Substitutions in an antibody Fv modelled against Q9H9L3

The target sequence, from UniProt entry Q9H9L3: PRKMVAIDCEMVGTGPKGHVSSLARCSIVNYNGDVLYDEYILPPCHIVDYRTRWSGIRKQHMVNATPFKIARGQILKILTGKIVVGHAIHNDFKALQYFHPKSLTRDTSHIPPLNRKADCPENATMSLKHLTKKLLNRDIQVGKSGHSSVEDAQATMELYKLVEVEWEEHLARNPP

The starting Fv: VH: QVQLVQSGAEVKKPGASVKVSCKASGYTFTSYYMHWVRQAPGQGLEWVGWINPYSGDTFYAQKFRGRVTMTRDTSISTAYMELSRLRSDDTAVYYCARSGTYYYDSGPRFDPWGRGTLVTVSS VL: QAVLTQPPSVSGAPGQRVTISCTGSSSDIGLGYDVHWYQQLPGTAPKLLIYDNSNRPSGVPDRFSGSKSGTSASLAITGLQAEDEADYYCQSYDTSLEGWVFGGGTQLTVL

This is the structural model for those sequences.
């Protein structure tokens, strides 16, 4: 049995007009929701848009943030060989410039049984906030100060646990 | 139809640089990674690196870091690979190849490939 | 040398079955990364033959099949034909190298 972790990242805008999403915070929790990693990360290029309303990232967070290359190495050591759970996790892996095996990846934005439990169409892409409210009776991402990647990673793990047995059996019969 | 058209053969002396181009057509250039793979005469395939045409981000195999630069011009859907301080063992056919960006949907398979650009490095 | 190990050559008579192995390690295939296969006919660029271990792109005959188990993958060719004479490469991703890796290639000869 492989160990399972959940990840959530916050991005800032870099590149022309701030349209490139670059990693500025990453949180990883274990199966029980304990925090294994939570760091602010300094992108290797100039930050054009902190996106603070969504990211929670402010200029002061970057002053002592871990440089991207170092943070990436630390994060990848945690993820390697584990089942990694995330929400729209493609964006997290893209920001990390990292390829995780499909067979070890779980994306709560693309699990039909989870949508079914939430009374949502099986193929709809539902927000983490929506699924968490519907299925866990919790409000996350509250207020104007931005998202908490720790809170979001913990919610993601709890959501996956609701369908874990069914979905793991499905993936065993239908390898990705 | 999806197509990758590469620039013509190059002959270079040791110490020089070469820049190979790869023009994409038949798909949205910025939605897929572009890879470069080389093949020395009579030898196997060796991955050089990738570029994300949307962001301009690159990643190079360790062997080539410091000597390779990958760029693109999105206005003409063209990717470039420049290799500097050429040596005779850089003589190879250099291929561009496209891959998807979704790690869990399609994986990083290479399809299609360009026809290759022969770079000959000789004194 | 090559991260993924393939036999340098295999051969078979027309109509027969051949298999080509691709052995990796715990940092690539063994970690769960997919294996892709490419066919390279003499004088041409590689062409995708099998992706995600066992899927065939449109236009590839069903006599080509792939599988993966543990740290190894296998390409099987049944009903061998003269035009199958080519070099075959497996490919995967390796986390310790942080890059795409190819096997050393297998030259298939049709007798």
């Amino acid at each position: 049995p492989r160990k399972m972790v959940a990840i959530d990242c916050e991005m800032v805008g870099t590149g022309p007009k701030g349209h490139v999403s670059s990693l500025a915070r990453c949180s990883i929790v274990n199966y029980n929701g304990d925090v294994l990693y939570d760091e602010y990360i300094l992108p290797p290029c100039h930050i054009v848009d902190y996106r603070t309303r969504w990211s929670g990232i402010r200029k002061q967070h970057m002053v002592n943030a871990t440089p991207f290359k170092i943070a990436r190495g630390q994060i990848l050591k945690i993820l390697t060989g584990k089942i990694v759970v995330g929400h729209a996790i493609h964006n997290d892996f893209k920001a990390l410039q990292y390829f995780h095996p499909k067979s070890l990846t779980r994306d709560t934005s693309h699990i039909p049984p989870l949508n079914r439990k939430a009374d949502c169409p099986e193929n709809a892409t539902m927000s983490l906030k929506h699924l968490t409210k519907k299925l866990l009776n919790r409000d996350i991402q509250v207020g104007k100060s931005g998202h908490s990647s720790v809170e979001d990673a913990q919610a993601t793990m709890e959501l996956y646990k609701l369908v874990e047995v069914e979905w793991e059996e499905h993936l065993a019969r239908n390898p990705p | 139809q999806v197509q990758l058209v590469q620039s013509g053969a190059e002959v270079k002396k040791p110490g020089a640089s070469v820049k190979v181009s790869c023009k994409a057509s038949g798909y949205t250039f910025t939605s897929y990674y572009m890879h470069w793979v080389r093949q020395a005469p009579g030898q196997g395939l060796e991955w050089v690196g990738w570029i994300n045409p949307y962001s301009g981000d690159t990643f190079y195999a360790q062997k080539f870091r410091g000597r390779v630069t990958m760029t693109r011009d999105t206005s003409i859907s063209t990717a470039y690979m420049e290799l500097s301080r050429l040596r005779s063992d850089d003589t190879a056919v250099y291929y561009c190849a496209r891959s998807g960006t979704y790690y869990y949907d399609s994986g990083p398979r290479f399809d299609p490939w360009g026809r290759g650009t022969l770079v000959t490095v000789s004194s | 040398q090559a991260v993924l190990t393939q036999p340098p050559s295999v051969s078979g008579a027309p109509g027969q079955r051949v298999t080509i192995s691709c052995t990796g390690s715990s940092s690539d295939i063994g970690l769960g990364y997919d294996v892709h296969w490419y066919q390279q006919l003499p004088g041409t660029a590689p062409k995708l033959l099998i992706y995600d271990n066992s899927n065939r792109p449109s236009g590839v005959p069903d006599r080509f099949s792939g599988s993966k188990s543990g740290t190894s993958a296998s390409l099987a060719i049944t009903g061998l034909q003269a035009e199958d004479e080519a070099d075959y490469y497996c490919q995967s991703y390796d986390t310790s190298l942080e890059g795409w890796v190819f096997g050393g290639g297998t030259q298939l000869t049709v007798l």

The site of interest includes helical target residues F68, K69, R72, H90, F93 and K94, and a loop from Q97 to L104. It thus mixes aromatic rings with positive charges. Every structure and binding effect described here is computed, and none is measured. Numbering is sequential along each chain, and antibody residues are marked VH or VL.

The first variant combines Y to F at VH position 54 with T to S at VL position 95. The starting design has no reliable placement on the target, so neither old residue has assignable contacts. Predicted affinity stays level and poor. The variant cannot be placed either, and the start remains the current lead.

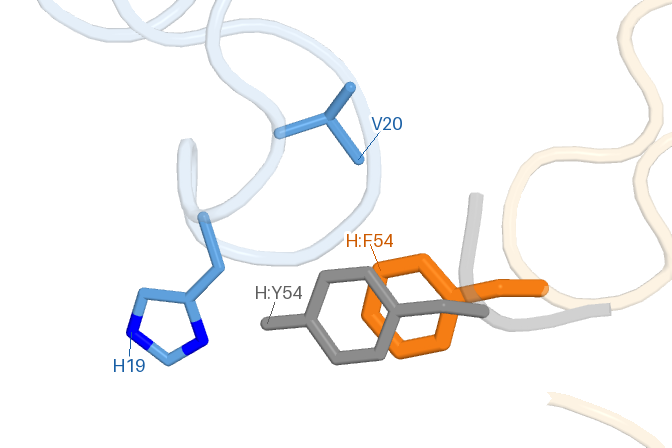
VH Y to F at position 54 beside target H19 and V20, with the old side chain gray, the new one orange and target residues blue. These views use one predicted model apiece and draw its polar contacts as dashes; the text counts only contacts that most of the models share.

The next variant pairs D to E at VL position 52 with T to S at VL position 95, again without contacts to consult. Incorporating them is not expected to alter affinity. These conservative substitutions leave the placement unresolved, and neither is kept.

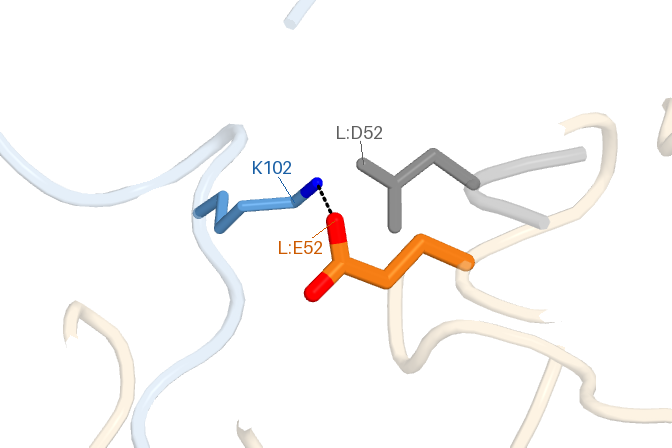
VL D to E at position 52, with target K102.

Three VH substitutions follow in CDR-H2, whose contacts are still undefined: S to T at position 55, D to F at 57 and T to E at 58. The prediction is a large gain in affinity. VH F57 rests against target F68, K69 and R72, while VH T55 grazes target P44, C45 and Q97, and VH E58 just reaches target K69. A phenyl ring plausibly suits the neighbouring ring and the hydrocarbon stems of lysine and arginine, though the credit cannot be divided among the three. This becomes the current lead.

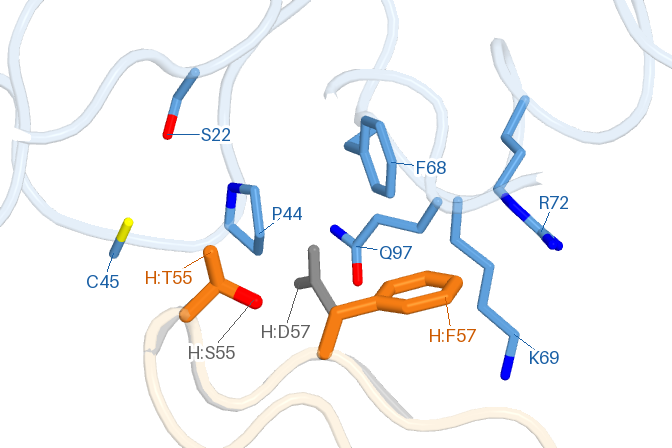
VH D to F at position 57 and S to T at 55, with the old binder overlaid on the new pose near target P44, C45, F68, K69, R72 and Q97.

G to V at VH position 107 replaces a CDR-H3 residue that only brushes target F99. Predicted affinity falls sharply relative to the current lead. Valine makes fuller contact with target F99, but the interface rearranges: VH W50 and N52 lose their packing against target Q97, and VH Y102 against target K94. The loop may need glycine's small size or backbone freedom. Glycine stays.

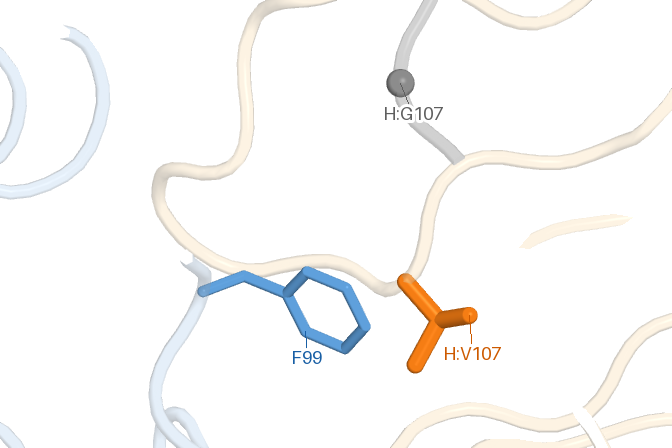
VH G to V at position 107 near target F99, with the old binder overlaid on the new pose.

The next variant makes F to D at VH position 57, T to S at VL 95 and W to F at VL 100. The old residues contact, respectively, the target's F68/K69/R72 patch, T80 and F99. Incorporating these is predicted to reduce affinity greatly. The Fv shifts, VH D57 hydrogen-bonds to target Q97, and VH N52 loses its own bond there. VL F100 still meets target F99, while VL S95 skims target T80. Removing the ring at VH 57 is a likely cause, though it is not isolated. The variant is dropped.

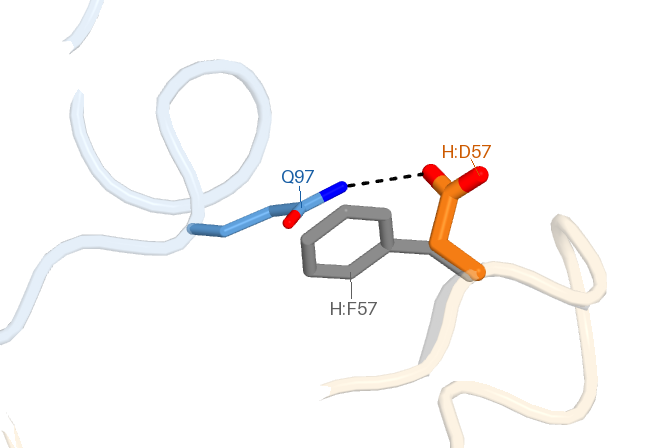
VH F to D at position 57 near target Q97, with the old binder overlaid on the new pose.

T to R at VH position 101 changes a CDR-H3 residue in faint contact with target K94 and F99. The computed result is a large loss in affinity. Arginine brings a positive charge close to target K94, so repulsion is a reasonable explanation. VH W50 and N52 also lose their packing against target Q97. Threonine stays.

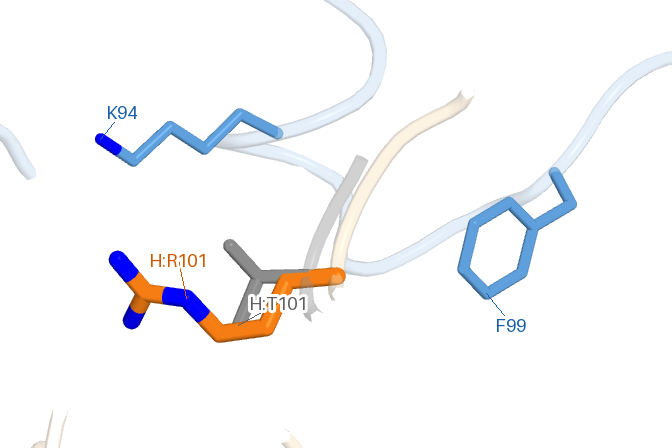
VH T to R at position 101, with target K94 and F99.

T to S at VL position 95 now comes alone, altering a CDR-L3 residue that sits against target T80. Predicted affinity rises slightly. Serine lacks threonine's methyl group and touches target T80 only lightly, so the contacts do not explain the gain. The substitution joins the current lead.

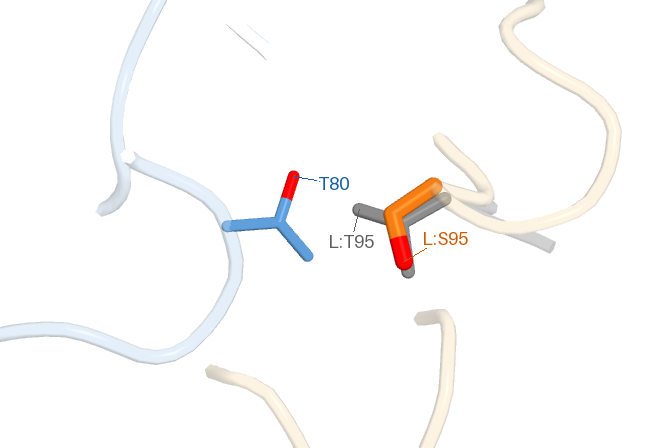
VL T to S at position 95, with target T80.

S to K at VH position 106 changes a CDR-H3 residue with no lasting target contact. Incorporating it leaves modelled affinity about the same. Lysine finds no partner either, which probably explains the tolerance. Elsewhere, a salt bridge that the current lead makes between VH E58 and target K69 disappears while other packing appears. The lead is unchanged.

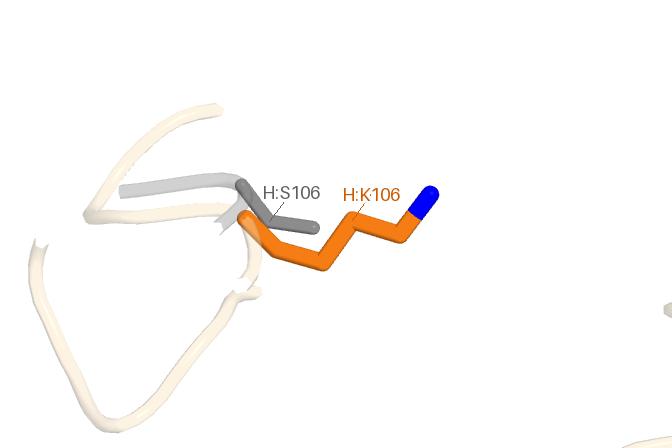
VH S to K at position 106, with no target residue near enough to draw.

Next come S to A at VH position 31, which has no regular target partner, and D to E at VL position 52, which forms a salt bridge with target K102. The prediction shows essentially no change in affinity. VH A31 remains out of contact and VL E52 keeps the bridge, suggesting that either acid serves. Neither substitution is carried forward from this variant.

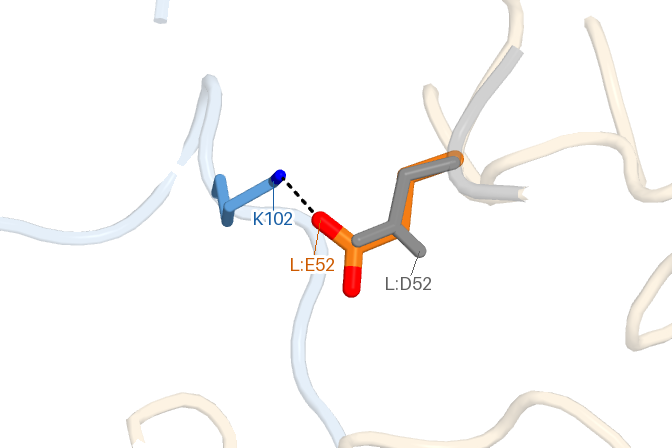
VL D to E at position 52, with target K102.

Four VH substitutions arrive together: Y to Q at position 54, F to E at 57, F to W at 59 and P to V at 108. In that order, the old residues lie against target G15, P16 and V20, cover the target's F68/K69/R72 patch, graze target R72, and rest on target F99. Predicted affinity falls steeply. The Fv moves, and VH E57 contacts target P44 and Q97, while VH N52 loses its hydrogen bond to the latter. VH Q54 retains only target V20, and the other two keep their partners. Both acids tried in place of VH F57 leave the patch, which suggests it favors a ring despite its positive charge. The current lead stands.

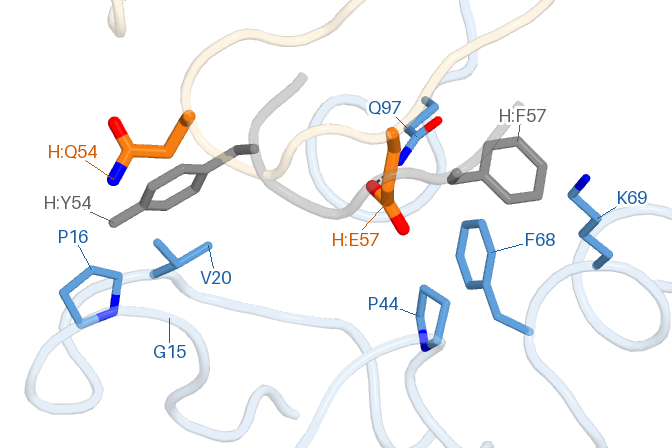
VH F to E at position 57 and Y to Q at 54, with target G15, P16, V20, P44, F68, K69 and Q97.

Another VH set comprises W to L at position 50, F to Y at 59, Y to G at 103 and P to V at 108. Beforehand, VH W50 contacts target Q97, VH F59 grazes target R72, VH Y103 lies against target H90, F99 and K102, and VH P108 meets target F99. Incorporating the set is expected to reduce affinity severely. The Fv can no longer be placed reliably. Losing two large contacting aromatics probably matters, although individual effects are unknown. The set is discarded.

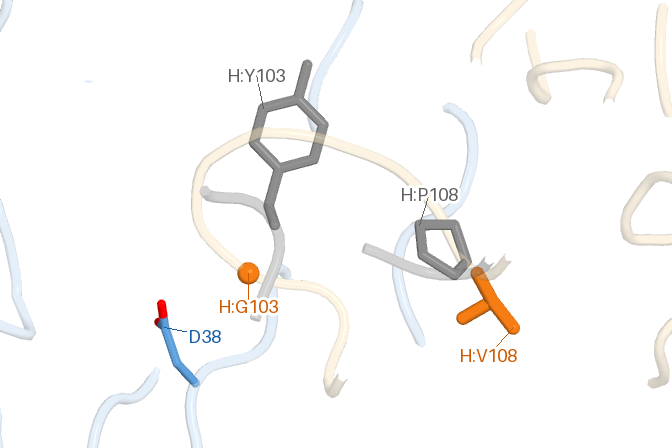
VH Y to G at position 103 and P to V at 108 near target D38, with the old binder overlaid on the new pose.

The following variant makes S to D at VH position 31, F to W at VH 59, and D to E at VL positions 34 and 52. VH S31 is out of contact, VH F59 brushes target R72, and both VL aspartates form salt bridges with target K102. The computed result is a gain in affinity. VH W59 now lies against target K69, VL E34 hydrogen-bonds to the backbone of target K102, and VL E52 keeps its bridge. VH D31 has no steady partner. The larger ring and the longer reach at VL 34 may help, but neither is tested alone. All four enter the current lead.

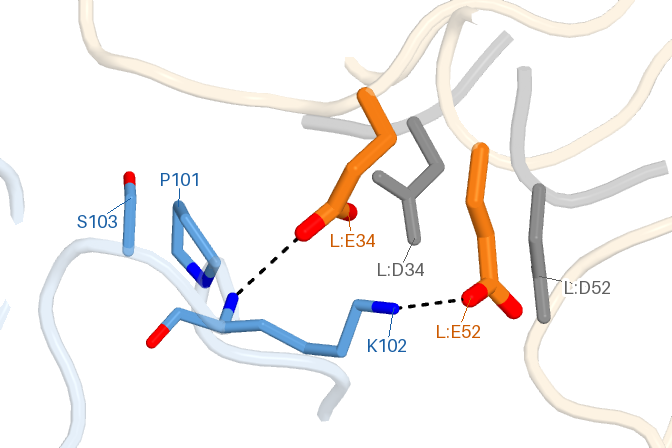
VL D to E at positions 34 and 52, with target P101, K102 and S103.

E to W at VL position 52 replaces the CDR-L2 acid paired with target K102. Predicted affinity falls far below that of the current lead. Tryptophan lies against the lysine but cannot balance its charge, so the lost salt bridge is the likely cause. VH Y33 and N52 also lose packing against target Q97. Glutamate stays.

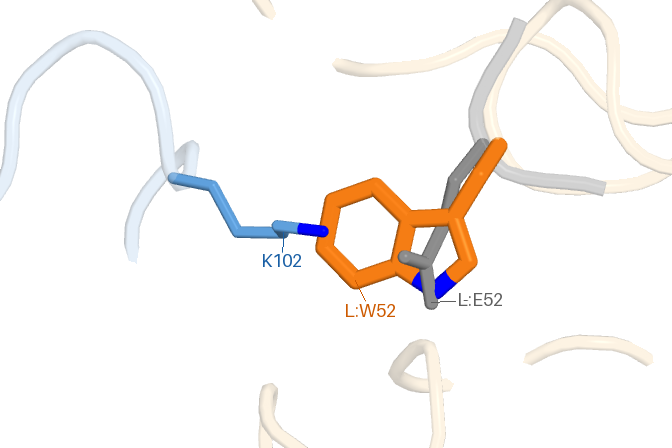
VL E to W at position 52, with target K102.

L to W at VL position 31 enlarges a CDR-L1 residue resting on target G81. Incorporating it is not predicted to alter affinity appreciably. Tryptophan spreads across target R2, T80 and G81, while VH Y33 loses its packing against target Q97. These changes may offset each other, or the added contact may be worth little. Leucine stays.

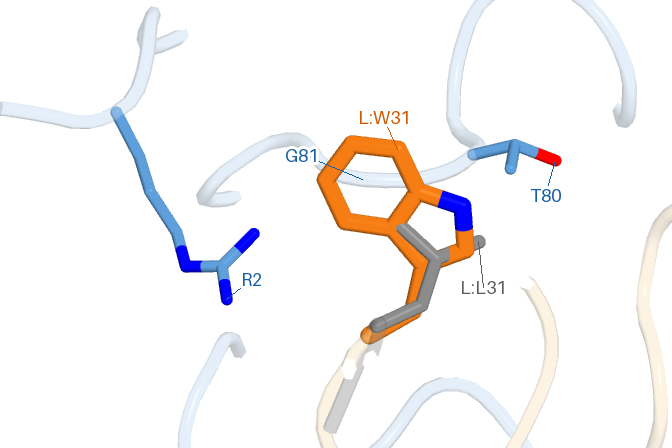
VL L to W at position 31, with target R2, T80 and G81.

The best design overall carries VH D31, T55, F57, E58 and W59, together with VL E34, E52 and S95. Its interface is confidently modelled, and it is predicted to bind far better than the start.

Its sequence: VH: QVQLVQSGAEVKKPGASVKVSCKASGYTFTDYYMHWVRQAPGQGLEWVGWINPYTGFEWYAQKFRGRVTMTRDTSISTAYMELSRLRSDDTAVYYCARSGTYYYDSGPRFDPWGRGTLVTVSS VL: QAVLTQPPSVSGAPGQRVTISCTGSSSDIGLGYEVHWYQQLPGTAPKLLIYENSNRPSGVPDRFSGSKSGTSASLAITGLQAEDEADYYCQSYDSSLEGWVFGGGTQLTVL

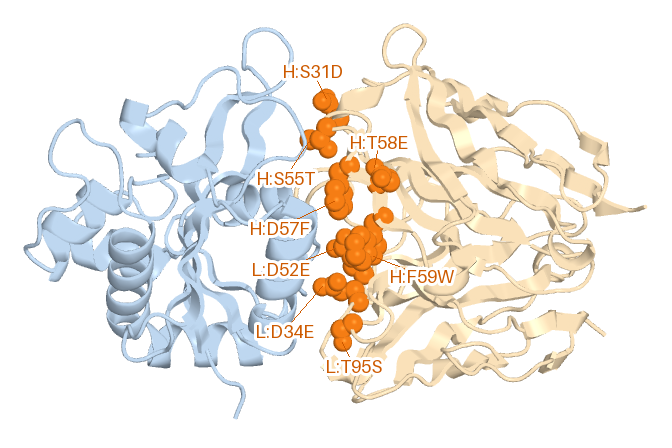
The whole final complex, with the target pale blue, the binder pale orange and side chains that differ from the start as orange spheres.

The predictions favor an aromatic ring at VH 57 against target F68, K69 and R72, with VH W59 alongside, although both arrive with other substitutions. They also favor an acid at VL 52 to pair with target K102, whose backbone VL E34 can hydrogen-bond. The salt bridge from VH E58 to target K69 appears more dispensable.

Across the rest of the site, the favored design surrounds target Q97 with the rings of VH Y33 and W50 and a hydrogen bond from VH N52. VH Y102 covers target H90, F93 and K94, VH Y103 and P108 meet target F99, and VL Y33 engages target Y98 and P101. The predictions argue against stripping out the contacting VH aromatics, putting an acid at VH 57, placing a positive charge at VH 101 near target K94, or replacing VH G107 with a branched side chain such as valine. Added contact alone, as at VL 31, does not ensure better predicted affinity.